The target was the CRISPR-associated endoribonuclease Cas2 from the Patescibacteria group.

Target sequence: MALGLAAHSPRRRRRVFKNIPLEFNKIDRRVLQRIIREFHRDRLVDFKEDGDNGVRIILTEQGVKKALRYNIDAIFIEEPKKWDGKWRIVVFDIPEKMKKAREALRDKLRKLGFYQLQKSVFVFPFACHDEINFIVEFFELRSNVRIMTVLDITNEAELKLHFGLS

Starting minibinder sequence: MTDREVVRLAQRLAENSFDDPDGRPAFDVPYSVVRALRLGAGGQDSLELIRRFLMHAAAAATVRNRRRRR

Folding the sequences together gives this model.
Amino acid sequence: MALGLAAHSPRRRRRVFKNIPLEFNKIDRRVLQRIIREFHRDRLVDFKEDGDNGVRIILTEQGVKKALRYNIDAIFIEEPKKWDGKWRIVVFDIPEKMKKAREALRDKLRKLGFYQLQKSVFVFPFACHDEINFIVEFFELRSNVRIMTVLDITNEAELKLHFGLS
Amino acid sequence: MTDREVVRLAQRLAENSFDDPDGRPAFDVPYSVVRALRLGAGGQDSLELIRRFLMHAAAAATVRNRRRRR
């Protein structure tokens, strides 16, 4: 049973309004079908309508690639209301044969707002373990990248100034 | 709806993702979820909001598929 999907629960229907759920969903069906047909035309998905309830989406190989690319480009790190006083350091040792992935990782860390301490050492003040793990998995660099949470770092004043922290 | 709210809703939907018989990632999109997105768009382009939601849900379903295969 699909959790959190109230549409799978039986709804009591009155005789006169037996098709109210269908009429009620008409706009939502039209909107969803329009988007799914675009994706299907682009060879990203196959789909199957589930009557009055919704649509089943099945990802093609191209759809998988596009969804992963979209997610990596849209990834963001949530800034907390209050800094916890800790630093997150990303350290990597990626061989030259993987140069393209190494440069892509550097570019992504810079775009996320990491401060580059050295060629392969980046620092950030906010919790980001899940976001970095996703990026590392996307680039297939898990064995080459470490993330650490540290309490102190030398020259912390410069980092606080850079990130606007007190 | 904020980008974070869209992502979280997509992740919740993908919790029930599954593999089709050929091993491809699959998930169901209820019309009630589409309605919530459309009404939650407010002054935003609801069509684009739903596209973004589906792309995030597809990514989450793909990650879950990869973990099942490993």

All structures and binding changes described here were computed from modelled interfaces, and none was measured.

## Candidate 1: positions 26, 55 and 58

Three binder mutations were combined: A to E at position 26, M to V at 55 and A to T at 58. The strand alanine had touched target I58. In the third helix, the methionine had lain against target F39, K66, A67 and Y70, and the alanine against L59. Predicted binding was far weaker, and the starting design remained the parent sequence. No reliable complex emerged, although two β-branched residues may have suited the helix poorly.

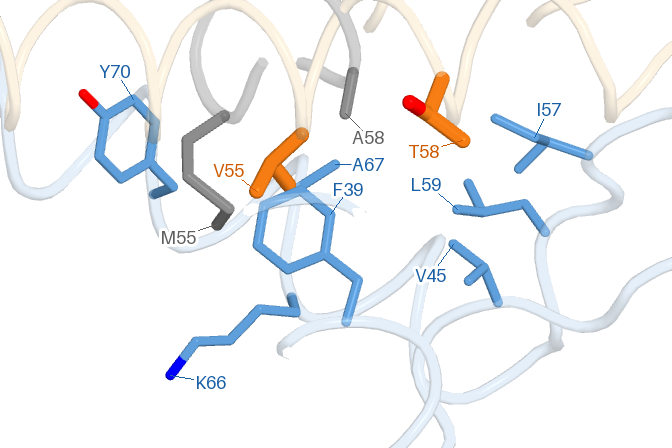
M to V at 55 and A to T at 58 near target F39, L59 and Y70, with old side chains gray, new ones orange and target residues blue. These views use one predicted model apiece and draw its polar contacts as dashes; some don't hold up in repeat predictions, and the text doesn't count them.

## Candidate 2: position 60

A to Y at position 60 replaced a third-helix residue with no steady target contact. Computed binding went up, making this the parent sequence. The tyrosine packed against target N71 and F134, probably because its ring could span a gap that alanine left open.

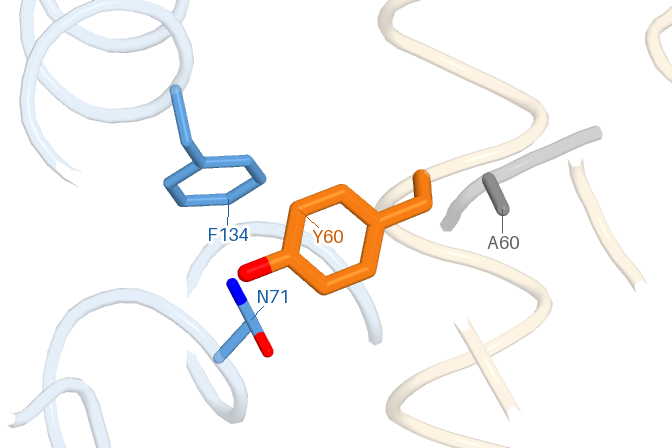
A to Y at 60, with target N71 and F134.

## Candidate 3: positions 27, 28 and 60

The mutations were F to Y at position 27, which paired with target I57; D to K at 28, which formed a salt bridge with target R56; and Y to I at 60, which touched target N71 and F134. The candidate scored below the parent sequence. Strand pairing survived, but lysine put a positive charge near R56 and isoleucine lost the ring's contacts. Either could have contributed.

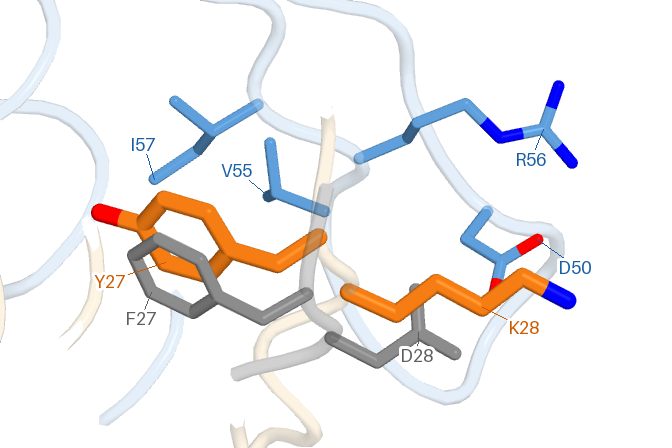
F to Y at 27 and D to K at 28, with target D50, R56 and I57.

## Candidate 4: positions 4, 55 and 58

R to S at position 4, in the first helix, accompanied M to L at 55 and A to G at 58. The old residues had touched, respectively, target F76 and E78; F39, K66 and Y70; and L59. A predicted gain followed, and all three were carried forward. Serine hydrogen-bonded to E78, leucine kept F39 and Y70, and glycine only grazed the target. Binder R67 also gained a hydrogen bond to target N133. No single mutation could be credited.

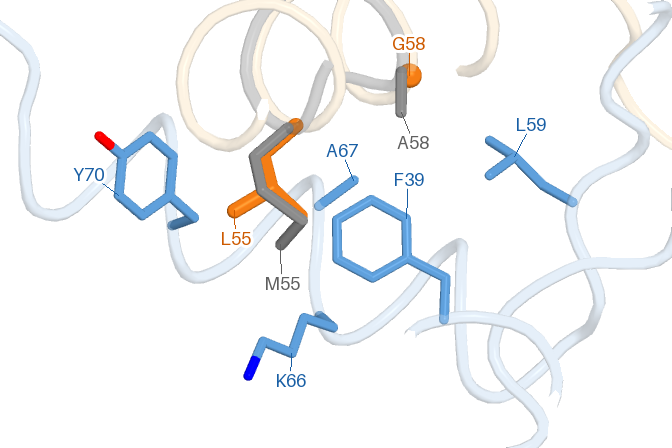
M to L at 55 and A to G at 58, with target F39, L59 and Y70.

## Candidate 5: position 28

D to W at position 28 removed the strand's salt bridge to target R56. Predicted binding was essentially unchanged, and the parent sequence was kept. Tryptophan spread across target D50 and N53 through R56, so broader packing may have offset the lost charge pair.

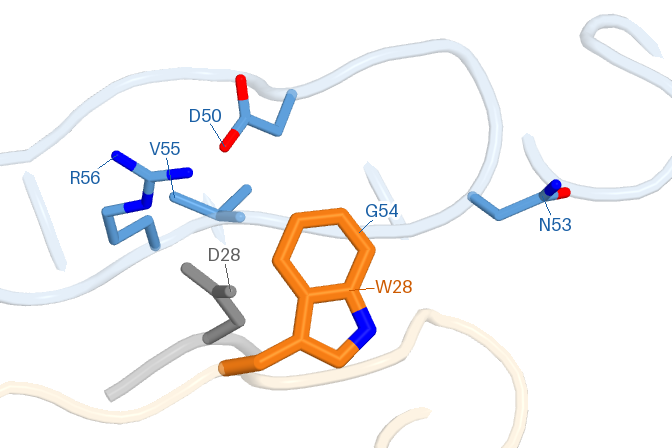
D to W at 28, with target D50, N53 and R56.

## Candidate 6: positions 29, 56 and 60

This candidate carried V to W at position 29, H to Q at 56 and Y to M at 60. The valine had packed on target L32 and I57 and paired with V55, while the other two had hydrogen-bonded to target N71. It scored far below the parent sequence, and no dependable pose was found. Tryptophan may have been too bulky for the valine's site, though it was not tested alone.

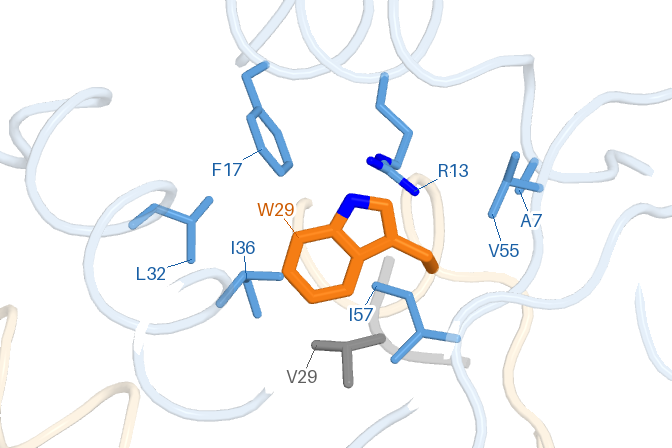
V to W at 29, with target L32, V55 and I57.

## Candidate 7: position 26

A to P at position 26 altered the strand residue resting on target I58. Computed binding dropped sharply, leaving the binder's placement uncertain. Proline restricts the backbone and lacks an amide hydrogen, so it probably distorted the strand where both neighbours paired with the target.

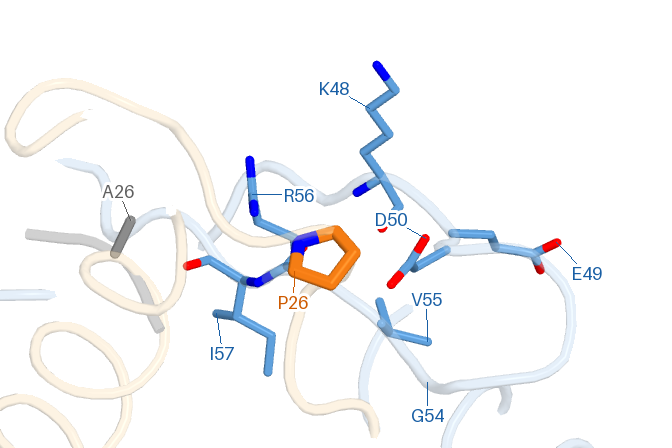
A to P at 26, overlaid on the parent pose, with target V55, R56 and I57.

## Candidate 8: positions 35, 55 and 58

R to L at position 35 was joined by L to E at 55 and G to A at 58. The arginine, in the second helix, had engaged target F24, N25 and D28; the leucine had covered target F39 and Y70; the glycine had made little contact. Predicted binding was weaker. Position 35 retained only packing on D28, alanine reached target L59, and glutamate lost F39, plausibly because a carboxylate suits an aromatic surface poorly.

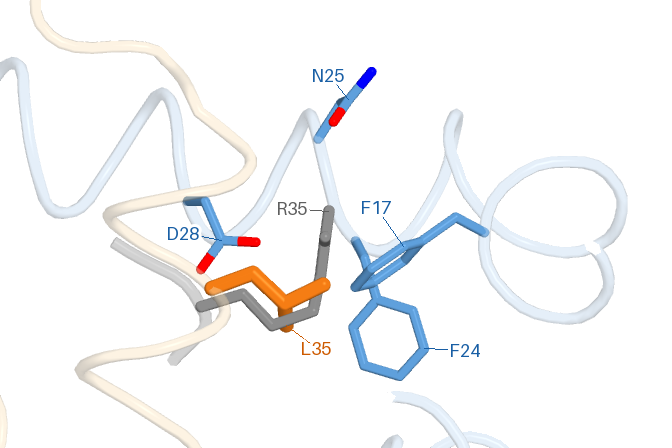
R to L at 35, with target F24, N25 and D28.

## Candidate 9: position 35

R to N at position 35 shortened the side chain that touched target F24, hydrogen-bonded to N25 and formed a salt bridge with D28. The candidate scored about level with the parent sequence and was not adopted. Asparagine hydrogen-bonded to target D28, suggesting that a neutral donor could stand in for the charge.

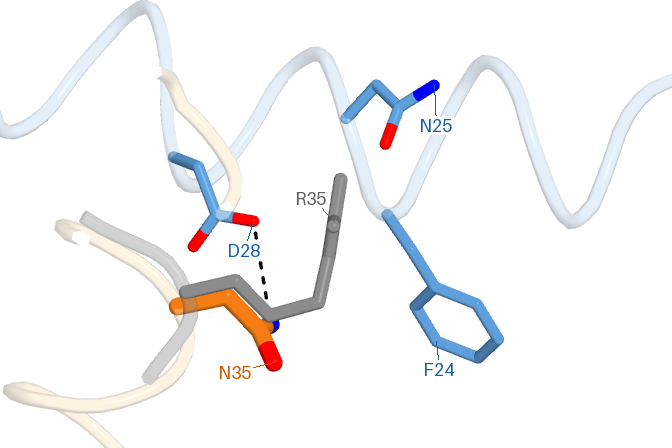
R to N at 35, with target F24, N25 and D28.

## Candidate 10: position 58

G to A at position 58 restored the original residue where glycine had skimmed target L59 and A67. Computed binding hardly moved, so glycine stayed. The methyl group packed on L59 to no evident benefit, implying that candidate 4 owed more to its other mutations.

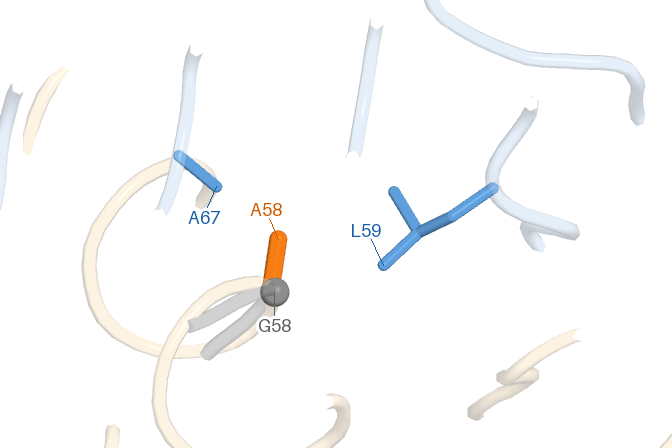
G to A at 58, with target L59 and A67.

## Candidate 11: positions 3, 51 and 60

Here the mutations were D to N at position 3, R to K at 51 and Y to L at 60. These sites had contacted, in turn, target F76; I35 and E38; and N71 and F134. The result was a predicted loss. Lysine preserved the E38 salt bridge, but asparagine only brushed F76 and leucine found no steady partner. The missing ring was again a plausible cause.

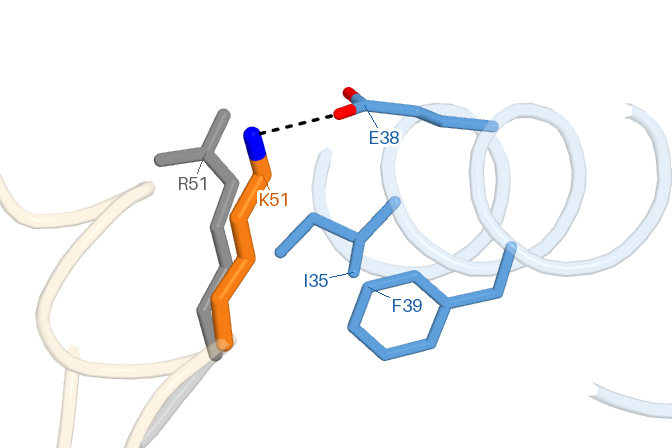
R to K at 51, with target I35, E38 and F39.

## Candidate 12: positions 47, 60 and 62

The third helix received L to F at position 47, Y to W at 60 and T to Y at 62. Leucine had touched target V31, R34 and I35, tyrosine N71 and F134, and threonine V64 and L68. Computed binding went down. Phenylalanine lost V31, tryptophan exchanged N71 for D130, and the new tyrosine gained no partners. Added bulk apparently did not improve the fit.

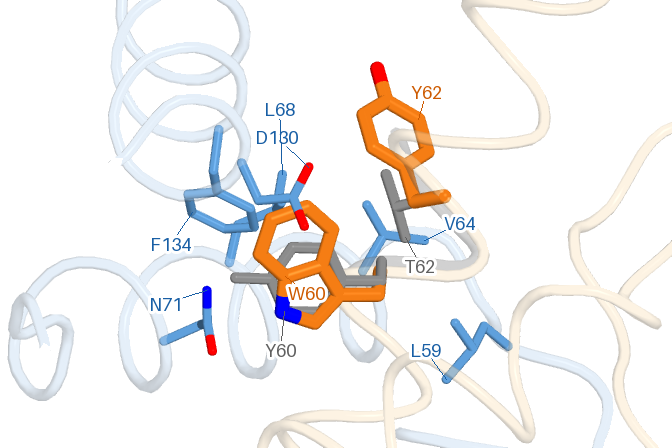
Y to W at 60 and T to Y at 62, with target V64, L68 and F134.

## Candidate 13: positions 24, 47 and 59

R to Q at position 24 was combined with L to N at 47 and A to V at 59. The arginine had formed a salt bridge with target D46, the leucine had packed on target V31, R34 and I35, and the alanine on A67, N71 and F134. Predicted binding was weaker. Glutamine bonded instead to the target backbone at L59 and T60, asparagine made only faint contact, and valine traded F134 for Y70, perhaps shifting the helix.

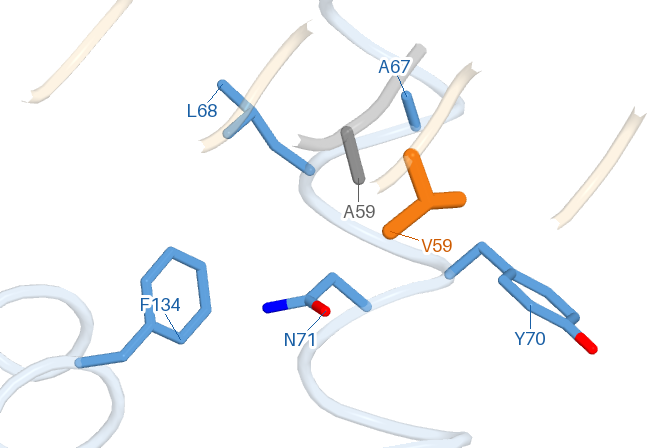
A to V at 59, with target A67, Y70 and F134.

## Candidate 14: position 66

R to Q at position 66 changed a residue late in the third helix that scarcely reached target L68 and E137. There was no appreciable predicted change, and arginine was retained. Glutamine was equally detached, consistent with a peripheral site.

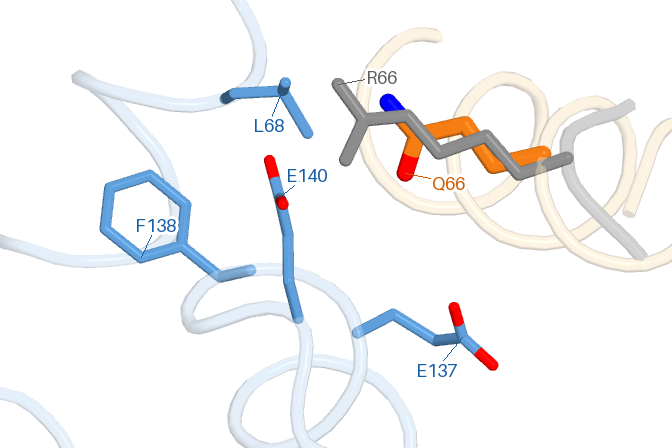
R to Q at 66, with target L68 and E137.

## Candidate 15: positions 11, 26 and 47

The mutations were Q to R at position 11, in the first helix, A to V at 26 and L to D at 47. Glutamine had grazed target D130, alanine had touched I58, and leucine V31, R34 and I35. The candidate scored above the parent sequence and replaced it. Arginine formed a salt bridge with target D130, as did aspartate with target R34, while valine, which favors strands, covered R56 as well as I58. Charge pairing and strand packing may both have helped.

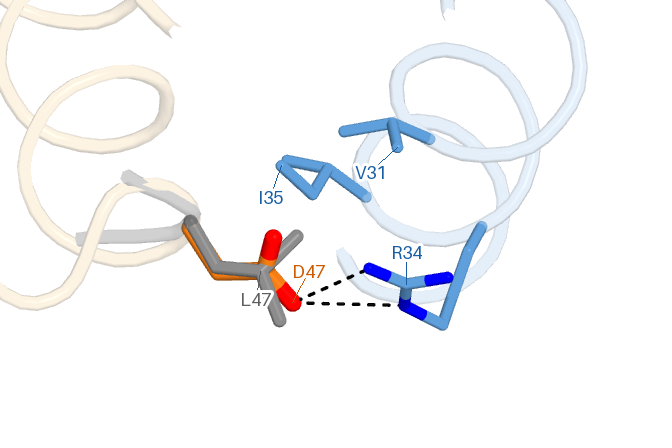
L to D at 47, with target V31, R34 and I35.

## Candidate 16: positions 25, 35 and 59

P to A at position 25 came with R to M at 35 and A to D at 59. Proline had paired with target L59 and touched V64, arginine had engaged F24, N25 and D28, and alanine had nestled among A67, L68, N71 and F134. A large predicted loss resulted, with no credible pose. Burying a charge at 59 was a likely, though unisolated, cause.

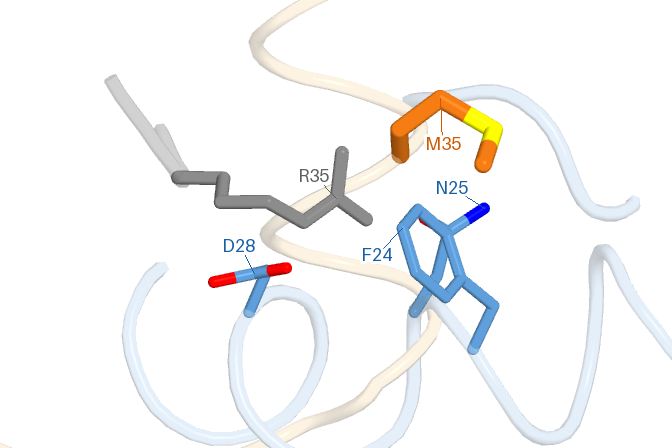
R to M at 35, overlaid on the parent pose, with target F24, N25 and D28.

## Candidate 17: positions 55, 60 and 66

This candidate combined L to F at position 55, Y to A at 60 and R to L at 66. Leucine had packed on target F39, A67 and Y70, and tyrosine on N71 and F134, while arginine made only glancing contacts. Predicted binding was much weaker. Phenylalanine added target K66, but neither of the other new residues held a steady contact. Reversing the gain at 60 probably contributed.

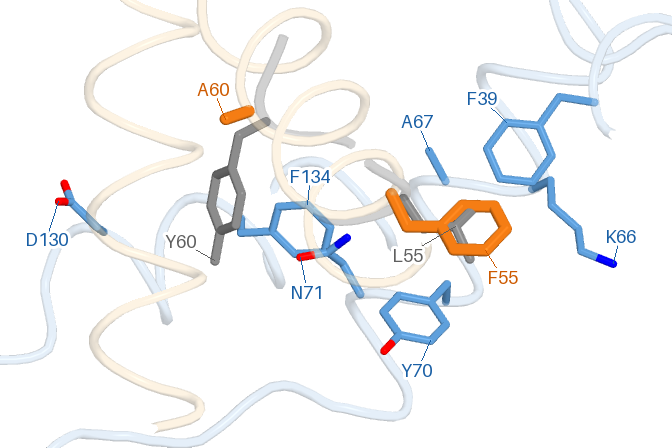
L to F at 55 and Y to A at 60, with target F39, Y70 and F134.

## What the predictions favored

Candidate 15 was the best design, with a confidently modelled interface and far stronger predicted binding than the start. It carried S4, R11, V26, D47, L55, G58 and Y60.

Final sequence: MTDSEVVRLARRLAENSFDDPDGRPVFDVPYSVVRALRLGAGGQDSDELIRRFLLHAGAYATVRNRRRRR

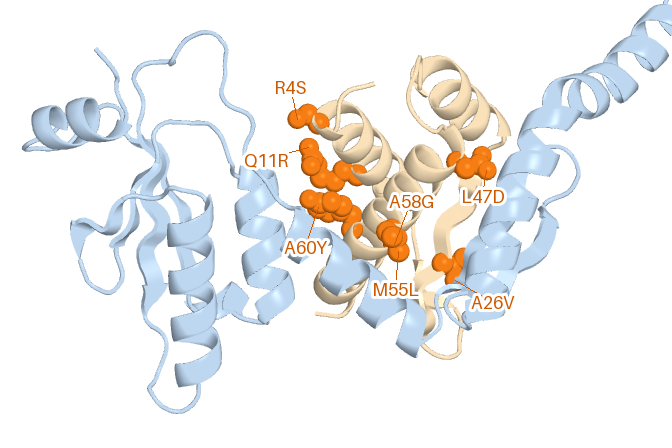
The final complex, with the target pale blue, the binder pale orange and side chains differing from the start as orange spheres.

The predictions favored an undistorted binder strand, with P25, F27 and V29 pairing with target L59, I57 and V55, and a small hydrophobic residue at 26. Binder Y31, never varied, packed widely around target L32. The third helix was best served by leucine at 55 against target F39 and Y70, alanine at the enclosed position 59, and tyrosine at 60 against target N71 and F134, the only gain traced to a single mutation.

Complementary charges accompanied the best design, with binder R11, D47 and R51 facing target D130, R34 and E38. Positions 28, 35, 58 and 66 each tolerated a substitution. The predictions argued against proline at 26 and, less certainly because those mutations came in groups, against bulk at 29, acidic residues at 26, 55 or 59, a positive charge beside target R56, and replacing binder Y60.